# Tuning a minibinder against cyclic pyranopterin monophosphate synthase

An arginine stands out from a helix of cyclic pyranopterin monophosphate synthase, offering a partner both a charged tip and a long hydrocarbon stem. Further along that helix come two isoleucines, a glutamine and a lysine, and nearby runs a beta strand. Together they form the site addressed here by an 85-residue minibinder.

Target sequence: MSHSLTHLDHHGHAHMVDVSDKSPSKRTATARGVLTMKPETLSKILAGGLAKGDVLATARIAGIQAAKKTSDLIPLCHPLMLTKISVDITQLNECQLEVLCTCALSGKTGVEMEALTGVSVAALTLYDMCKAVDKGIVIENVQLLQKTGGKSGDWSAKNEPN

Starting binder sequence: SAREAFFEKGKELAEKYGATHRYDEKGTLVVKSKNMKIEIANDGLIALVIVFENGRDVQAEAIDYQADDALEWLSELFEAVFANQ

Predicted structure:
Amino acid sequence: MSHSLTHLDHHGHAHMVDVSDKSPSKRTATARGVLTMKPETLSKILAGGLAKGDVLATARIAGIQAAKKTSDLIPLCHPLMLTKISVDITQLNECQLEVLCTCALSGKTGVEMEALTGVSVAALTLYDMCKAVDKGIVIENVQLLQKTGGKSGDWSAKNEPN
Amino acid sequence: SAREAFFEKGKELAEKYGATHRYDEKGTLVVKSKNMKIEIANDGLIALVIVFENGRDVQAEAIDYQADDALEWLSELFEAVFANQ
């Protein structure tokens, strides 16, 4: 349903590609993190069984707000006017959630740190809301997945050996 | 303003897909049809757009009102959420 819109899957892209070609300074970055937890904890998150509201919704908002405020947290980052921020949280398996943060702007500056910050704070928010039932949640594999645009060109973690 | 245009587009799209729409007390545009809901909240220079399915948040995005593709993005989101109702 909304997956193609969130990740800009190929769907009616002829007109959007034309718009993108006329905006050559567009910069994007996607970062990823993984949370590992007890299967019972993840089941409660997905069923909405934790007290005080929807854990996933809160984490998505926290990640979005954190990406906006990256320069407040990372001393050498300058304030940026991001044009799009998305945070997606999906189940990988019975014990893991994946967090993705994608940031975009029109300008000369890359947005890798904003994407990484969004993932990190969304993950911390998930931990905070779930720690009463699972203190053993591990936040792991926080990494840049890809970036597009800029002088150094596109980059993807899938094309790099570990 | 770009904010006013974005919210007017949201209302236009709600009507296009036969969804109900209203503003809540915080000025959030709430669009509903069947089991799907989109909330569009003002957050200064950006919109916070949240999609709900069966009462659960399934997607959240922020978009600058002045982004070149903001209105097109919103149209594609509404189509993805409401067109197959």
């Amino acid at each position: 349903m909304s997956h193609s819109l969130t990740h800009l899957d190929h769907h009616g892209h002829a007109h959007m590609v034309d718009v993108s070609d006329k905006s050559p300074s567009k910069r994007t970055a996607t970062a990823r993190g993984v949370l590992t937890m007890k299967p019972e904890t993840l089941s409660k998150i997905l069923a909405g069984g934790l007290a005080k509201g929807d854990v996933l919704a809160t984490a998505r908002i926290a990640g979005i707000q954190a990406a906006k405020k990256t320069s407040d947290l990372i001393p050498l980052c300058h304030p940026l006017m991001l044009t799009k921020i998305s945070v997606d949280i999906t189940q990988l398996n019975e014990c893991q959630l994946e967090v993705l943060c994608t940031c975009a702007l029109s300008g000369k500056t890359g947005v890798e740190m904003e994407a990484l910050t969004g993932v990190s704070v969304a993950a911390l928010t998930l931990y905070d809301m779930c720690k009463a039932v699972d203190k053993g949640i591990v936040i792991e594999n926080v990494q840049l997945l890809q970036k597009t645009g800029g002088k150094s060109g596109d980059w993807s973690a899938k094309n790099e050996p570990n | 303003s770009a904010r006013e245009a974005f919210f007017e587009k949201g209302k236009e799209l709600a009507e296009k897909y036969g969804a109900t729409h209203r503003y809540d007390e915080k000025g959030t545009l709430v669009v509903k049809s069947k089991n799907m809901k989109i909330e569009i909240a003002n957050d200064g220079l950006i919109a916070l757009v949240i999609v709900f399915e069966n009462g659960r948040d399934v997607q959240a995005e922020a978009i600058d009102y002045q982004a070149d593709d903001a209105l097109e993005w919103l149209s594609e989101l509404f189509e993805a959420v409401f067109a197959n109702q």

Every structure and outcome below comes from computational prediction, with no laboratory measurement behind it.

In the starting model, the binder's fifth strand pairs with the target's strand at Thr83 and Ile85, while its fourth strand rests against the target's Ile61 and Lys68. Each step makes one substitution in the parent sequence, meaning the best design so far, and is judged against it.

## Step 1: aspartate 43 to glutamate

For this variant, predicted affinity declines. Asp43, on the binder's third strand, hydrogen bonds to the target's Gln65 and forms a salt bridge with its Lys68. Glutamate keeps the charge but adds a carbon, which may overshoot both partners, though the variant's pose is too uncertain to confirm that. Aspartate stays.

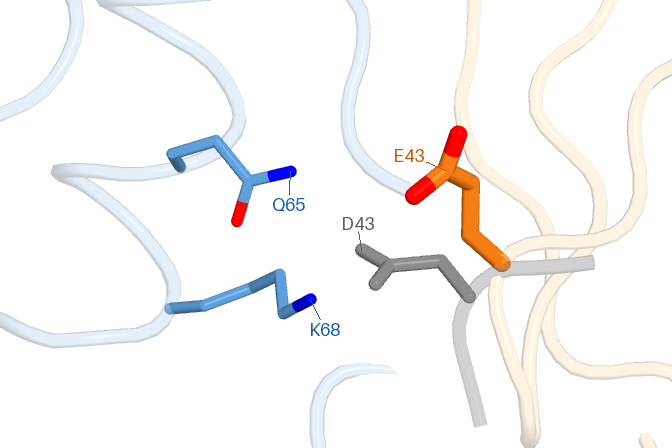
Binder aspartate 43 (gray) to glutamate (orange), with the target's Gln65 and Lys68 in blue. Throughout, dashed lines are the polar contacts of just the one model drawn; the text follows the consensus of the predictions, so the two can differ.

## Step 2: isoleucine 63 to proline

The prediction is a far worse binder. Ile63 sits in the fifth strand against the target's Lys84, between two residues that make the strand pairing. With proline, no reliable complex emerges. Proline lacks an amide hydrogen and restricts the backbone, so it probably distorts this stretch.

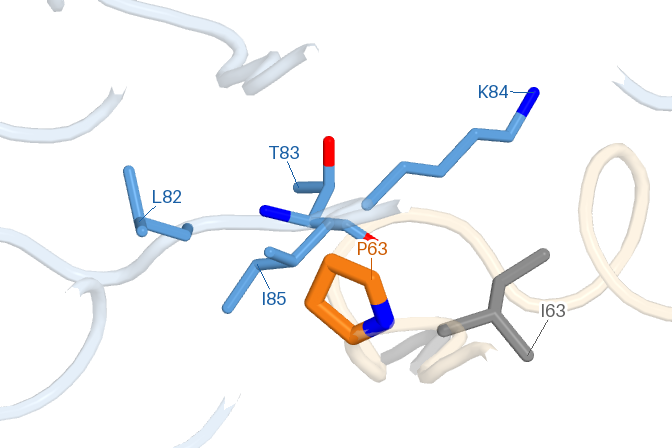
Isoleucine 63 to proline, laid onto the parent's pose, with target residues Leu82 through Ile85.

## Step 3: alanine 60 to lysine

Relative to the parent sequence, modelled binding deteriorates sharply. Ala60, also in the fifth strand, tucks against the target's Arg60. The lysine variant cannot be placed with confidence, but a long, positive side chain beside an arginine plausibly brings both crowding and repulsion.

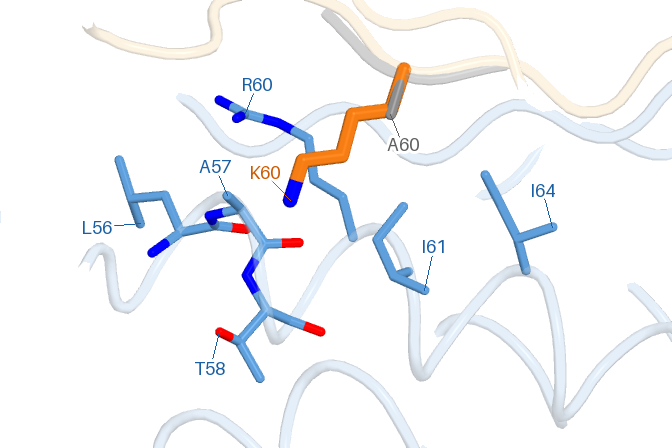
Alanine 60 to lysine, laid onto the parent's pose, with the target's Ala57, Arg60, Ile61 and Ile64.

## Step 4: glutamate 76 to aspartate

This variant's affinity is estimated to be lower than the parent's. Glu76 lies on the binder's second helix and has no consistent contact with the target, and the aspartate version yields no dependable pose. The contacts do not explain the loss.

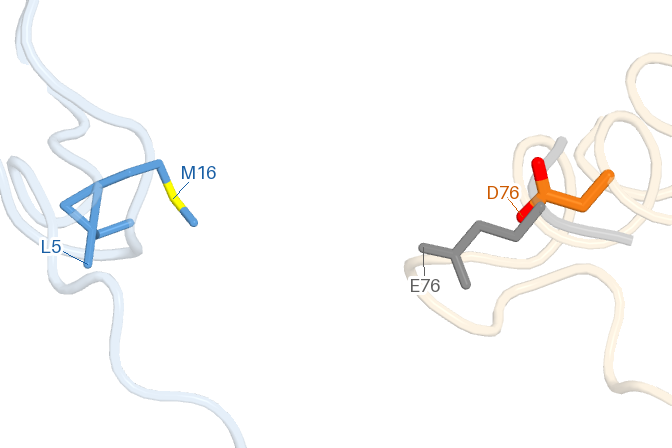
Glutamate 76 to aspartate, with the target's Leu5 and Met16.

## Step 5: alanine 60 to tryptophan

With tryptophan here, the complex is predicted to form far less readily. Alanine's contact with the target's Arg60 again gives way to an uncertain pose. Tryptophan is uncharged and fares badly just as lisine's counterpart does, which suggests that bulk is the shared problem.

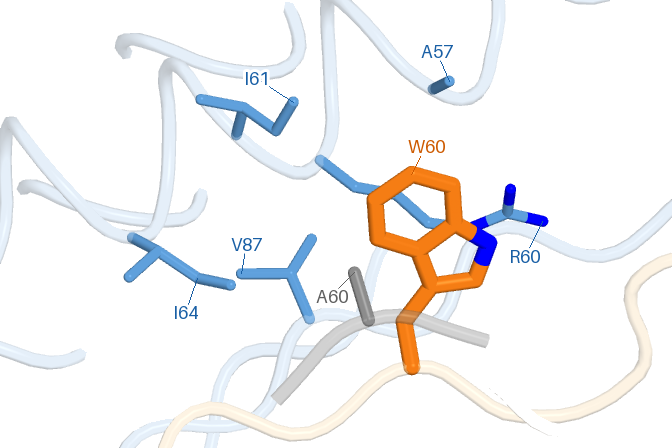
Alanine 60 to tryptophan, with the target's Arg60, Ile61, Ile64 and Val87.

## Step 6: isoleucine 46 to methionine

For the methionine variant, computed affinity improves greatly. Ile46, on the binder's fourth strand, leans on the target's Lys68. Methionine keeps that contact and also reaches the target's Ile85. Its longer, unbranched side chain seems able to span the hydrophobic space between the target's helix and strand. This variant becomes the parent sequence.

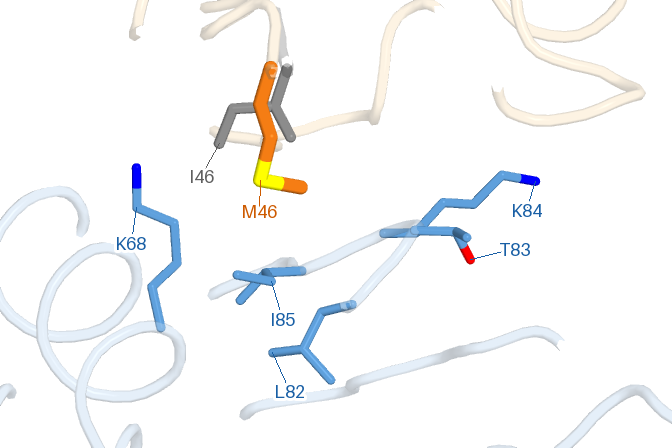
Isoleucine 46 to methionine, with the target's Lys68 and Leu82 through Ile85.

## Step 7: alanine 62 to methionine

This one is expected to be a worse binder. Ala62, in the fifth strand, makes a backbone hydrogen bond with the target's Ile85. Methionine preserves the bond and adds contacts with the target's Ile64 and Lys68, but the binder's Met46 loses touch with Ile85. The two methionines may be competing for the same space.

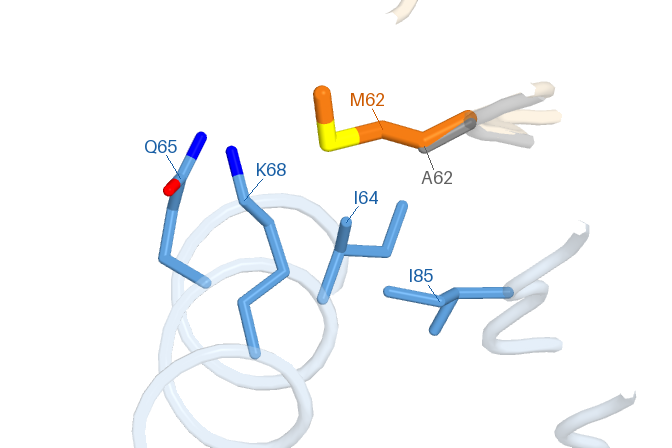
Alanine 62 to methionine, with the target's Ile64, Gln65, Lys68 and Ile85.

## Step 8: alanine 62 to valine

Against the parent sequence, predicted binding falls steeply. Valine retains the backbone bond and meets the target's Ile64 and Ile85. Meanwhile the binder's Met46 comes away from both Lys68 and Ile85, and its Asp43 loses the hydrogen bond to the target's Gln65. A branch so close to the backbone probably wedges the surfaces apart.

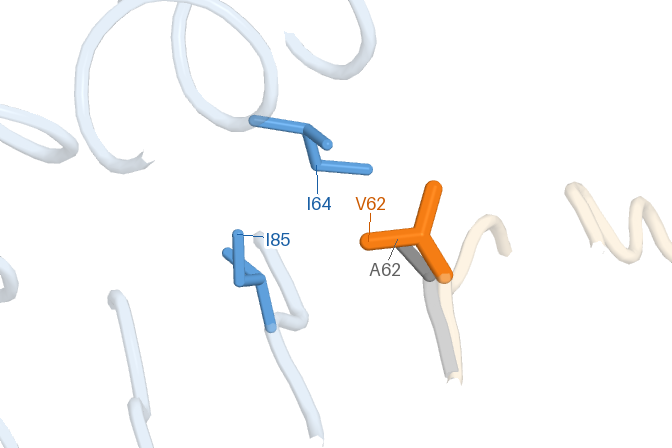
Alanine 62 to valine, with the target's Ile64 and Ile85.

## Step 9: arginine 56 to phenylalanine

The estimated affinity is close to that of the parent sequence. Arg56, in the fifth strand, hydrogen bonds to the backbone of the target's Leu46. Phenylalanine instead rests on the target's Ala47, and the binder's Asp57 gains a hydrogen bond to the backbone of the target's Ala57. Gains and losses appear to cancel, and arginine is retained.

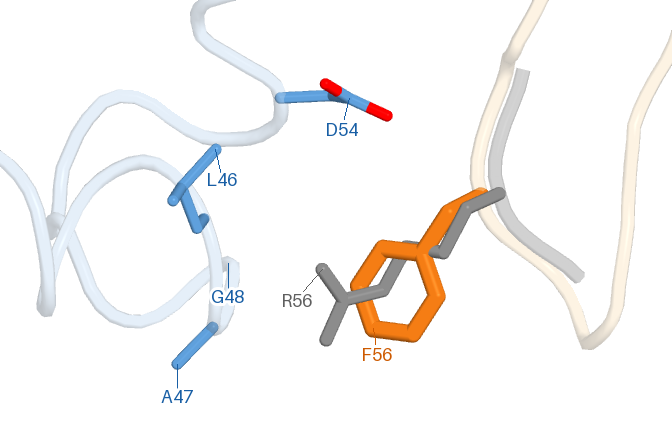
Arginine 56 to phenylalanine, with the target's Leu46, Ala47, Gly48 and Asp54.

## Step 10: alanine 62 to tryptophan

After this substitution, the modelled complex forms much less readily. Where alanine pairs with the target's Ile85, tryptophan gives no trustworthy arrangement. All three larger residues tried here lose ground, so the position probably has little room beyond a methyl group.

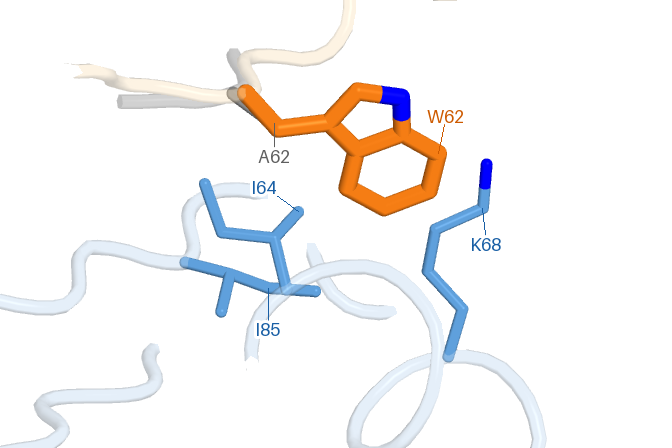
Alanine 62 to tryptophan, with the target's Ile64, Lys68 and Ile85.

## Step 11: glutamate 76 to aspartate, alongside Met46

For this variant, predicted affinity holds steady. Glu76 has no regular partner on the target, and aspartate only grazes the target's His10. The same substitution is unfavorable in step 4, so perhaps the Met46 interface better tolerates small disturbances elsewhere. It is not carried forward.

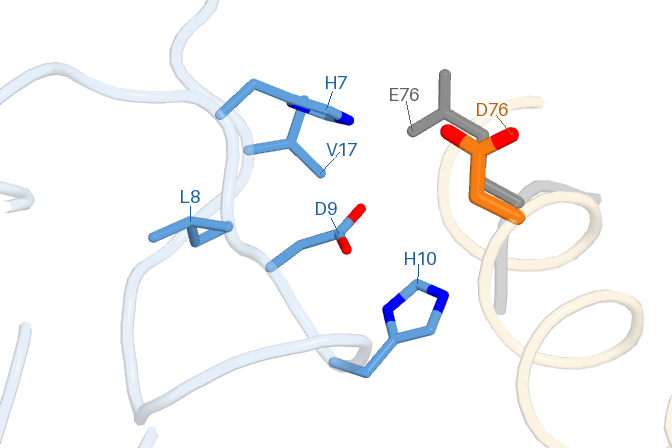
Glutamate 76 to aspartate, with the target's His7 through His10 and Val17.

## Step 12: methionine 46 to valine

The computed verdict is a much worse binder. Methionine lies against both Lys68 and Ile85 of the target, whereas valine merely brushes Lys68. Both shorter, branched residues rank well below methionine here, supporting the idea that this position needs reach as well as hydrophobicity.

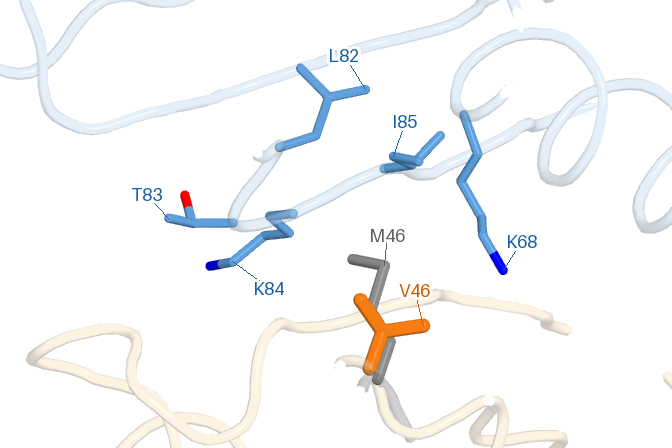
Methionine 46 to valine, with the target's Lys68 and Leu82 through Ile85.

## Step 13: valine 58 to tryptophan

Compared with the parent sequence, predicted binding deteriorates badly. Val58, in the fifth strand, makes only glancing contact with the target's Arg60. Tryptophan settles against the target's His13 and Ala14, the binder shifts, and its Asp57 gains a hydrogen bond to the backbone of the target's Ala57. Accommodating the ring apparently costs more than these contacts return.

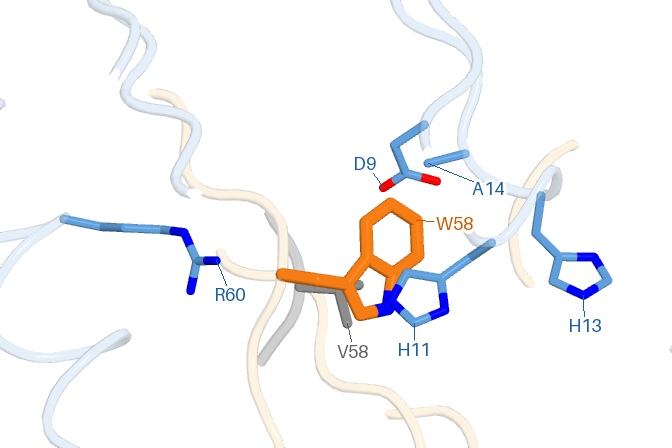
Valine 58 to tryptophan, with the target's His13, Ala14 and Arg60.

## Step 14: aspartate 57 to isoleucine

Affinity is estimated to be far below the parent's. Asp57, in the fifth strand, touches the target's Ala57 and holds its Arg60 through a salt bridge and a hydrogen bond from the binder's backbone. Isoleucine keeps only the Ala57 contact, and the binder's Arg56 loses its bond to the target's Leu46. Losing these polar links is the likely cause.

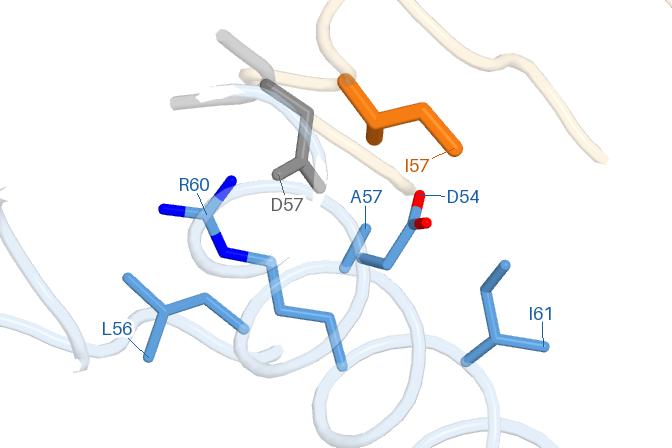
Aspartate 57 to isoleucine, with the target's Asp54, Ala57, Arg60 and Ile61.

## Step 15: aspartate 64 to asparagine

With asparagine, the complex is expected to form more readily. At this fifth-strand position, both residues sit against the target's Thr83 and share a backbone hydrogen bond with it. The new contact is elsewhere, between the binder's Leu45, in a loop, and the target's Met81. Removing a charge while keeping the shape may let this partly hydrophobic corner close up. Asn64 joins Met46 in the parent sequence.

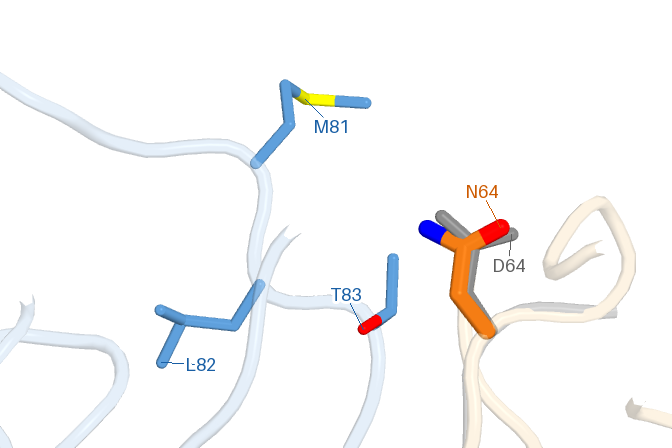
Aspartate 64 to asparagine, with the target's Met81, Leu82 and Thr83.

## Step 16: glutamine 59 to isoleucine

For the isoleucine variant, modelled affinity declines. Gln59, in the fifth strand, just skims the target's Arg60, and isoleucine has no lasting contact at all. The binder's Asp57 also ends up near the target's Asp54, so repulsion between the two acids may contribute.

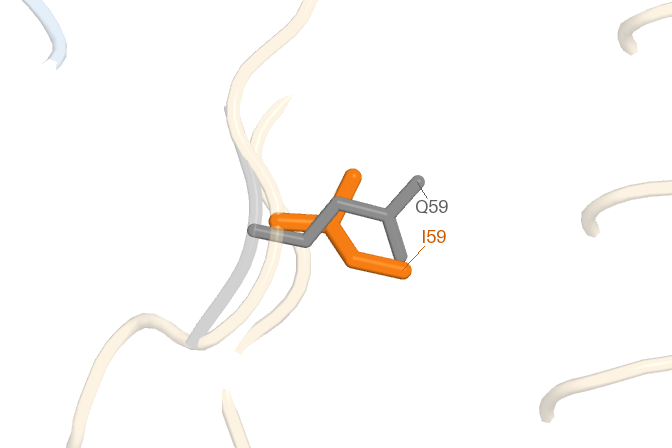
Glutamine 59 to isoleucine, with no target residue near enough to draw.

## Step 17: asparagine 64 to tyrosine

This is predicted to be a far poorer binder. Tyrosine keeps the backbone bond and the packing with the target's Thr83, and adds a contact with its Met81. The contacts alone do not account for the drop, although the ring may be too bulky for this corner. Asparagine stays.

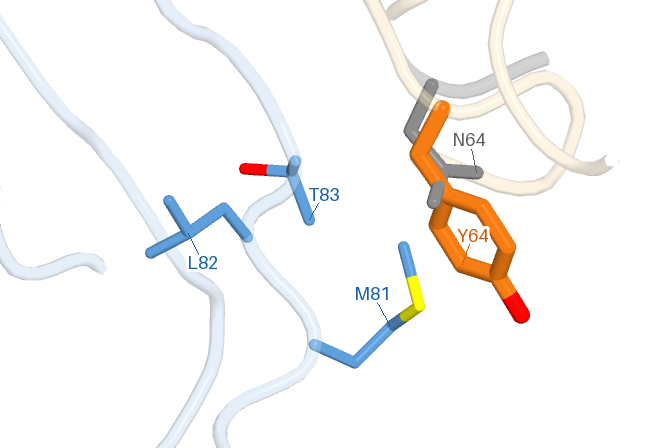
Asparagine 64 to tyrosine, with the target's Met81, Leu82 and Thr83.

## Step 18: aspartate 57 to glutamine

Relative to the parent sequence, computed binding improves. Glutamine keeps the contact with the target's Ala57 and the backbone bond to its Arg60, and replaces the salt bridge with a side-chain hydrogen bond. A neutral amide may satisfy the arginine, as isoleucine cannot, without bringing negative charge near the target's Asp54. Gln57 is kept.

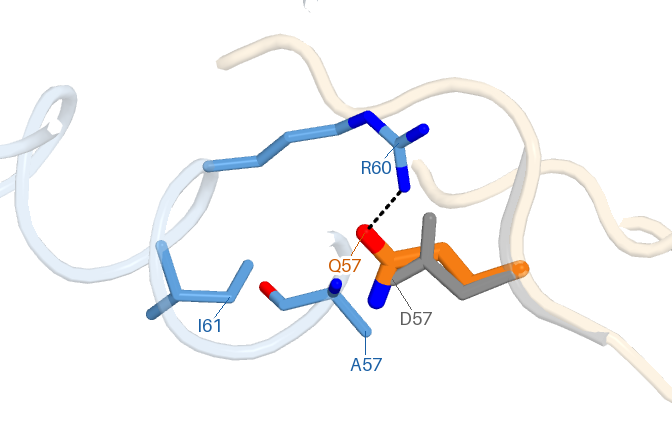
Aspartate 57 to glutamine, with the target's Ala57, Arg60 and Ile61.

## The final design

The best design combines isoleucine 46 to methionine, aspartate 64 to asparagine and aspartate 57 to glutamine. It is predicted to bind far better than the start, and its interface is modelled with confidence.

Final binder sequence: SAREAFFEKGKELAEKYGATHRYDEKGTLVVKSKNMKIEIANDGLMALVIVFENGRQVQAEAINYQADDALEWLSELFEAVFANQ

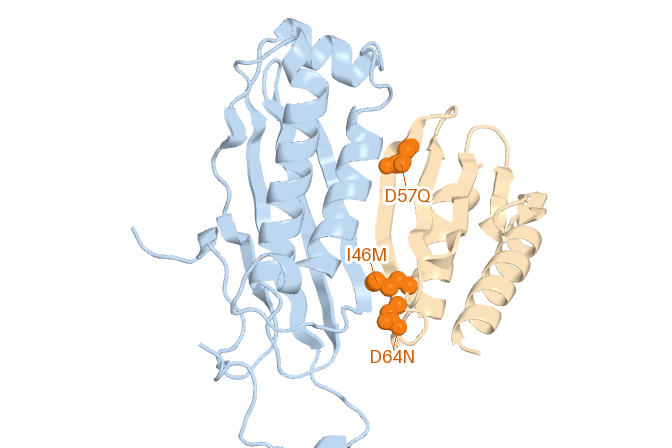
The whole final complex, with the target pale blue, the binder pale orange and the side chains that differ from the start as orange spheres.

## What this target wants from a binder

The predictions favor a regular strand laid along the target's own, with binder positions 62 and 64 pairing to the target's Ile85 and Thr83. Alanine is preferred at 60 and 62, and a compact, neutral amide at 64. Position 46 does best with a long, flexible hydrophobic side chain that reaches both Lys68 and Ile85 of the target.

Around that core, the models favor aspartate at 43 for the target's Gln65 and Lys68, and a hydrogen-bonding residue at 57 for its Arg60, with glutamine ahead of aspartate. Position 56 accepts either arginine or phenylalanine.

They disfavor proline at 63, larger side chains at 60 and 62, big aromatic rings at 58 and 64, and branched hydrophobics at 46, 57 and 59. Several of those substitutions add contacts and still lower predicted affinity, so a new contact is best judged together with what it displaces.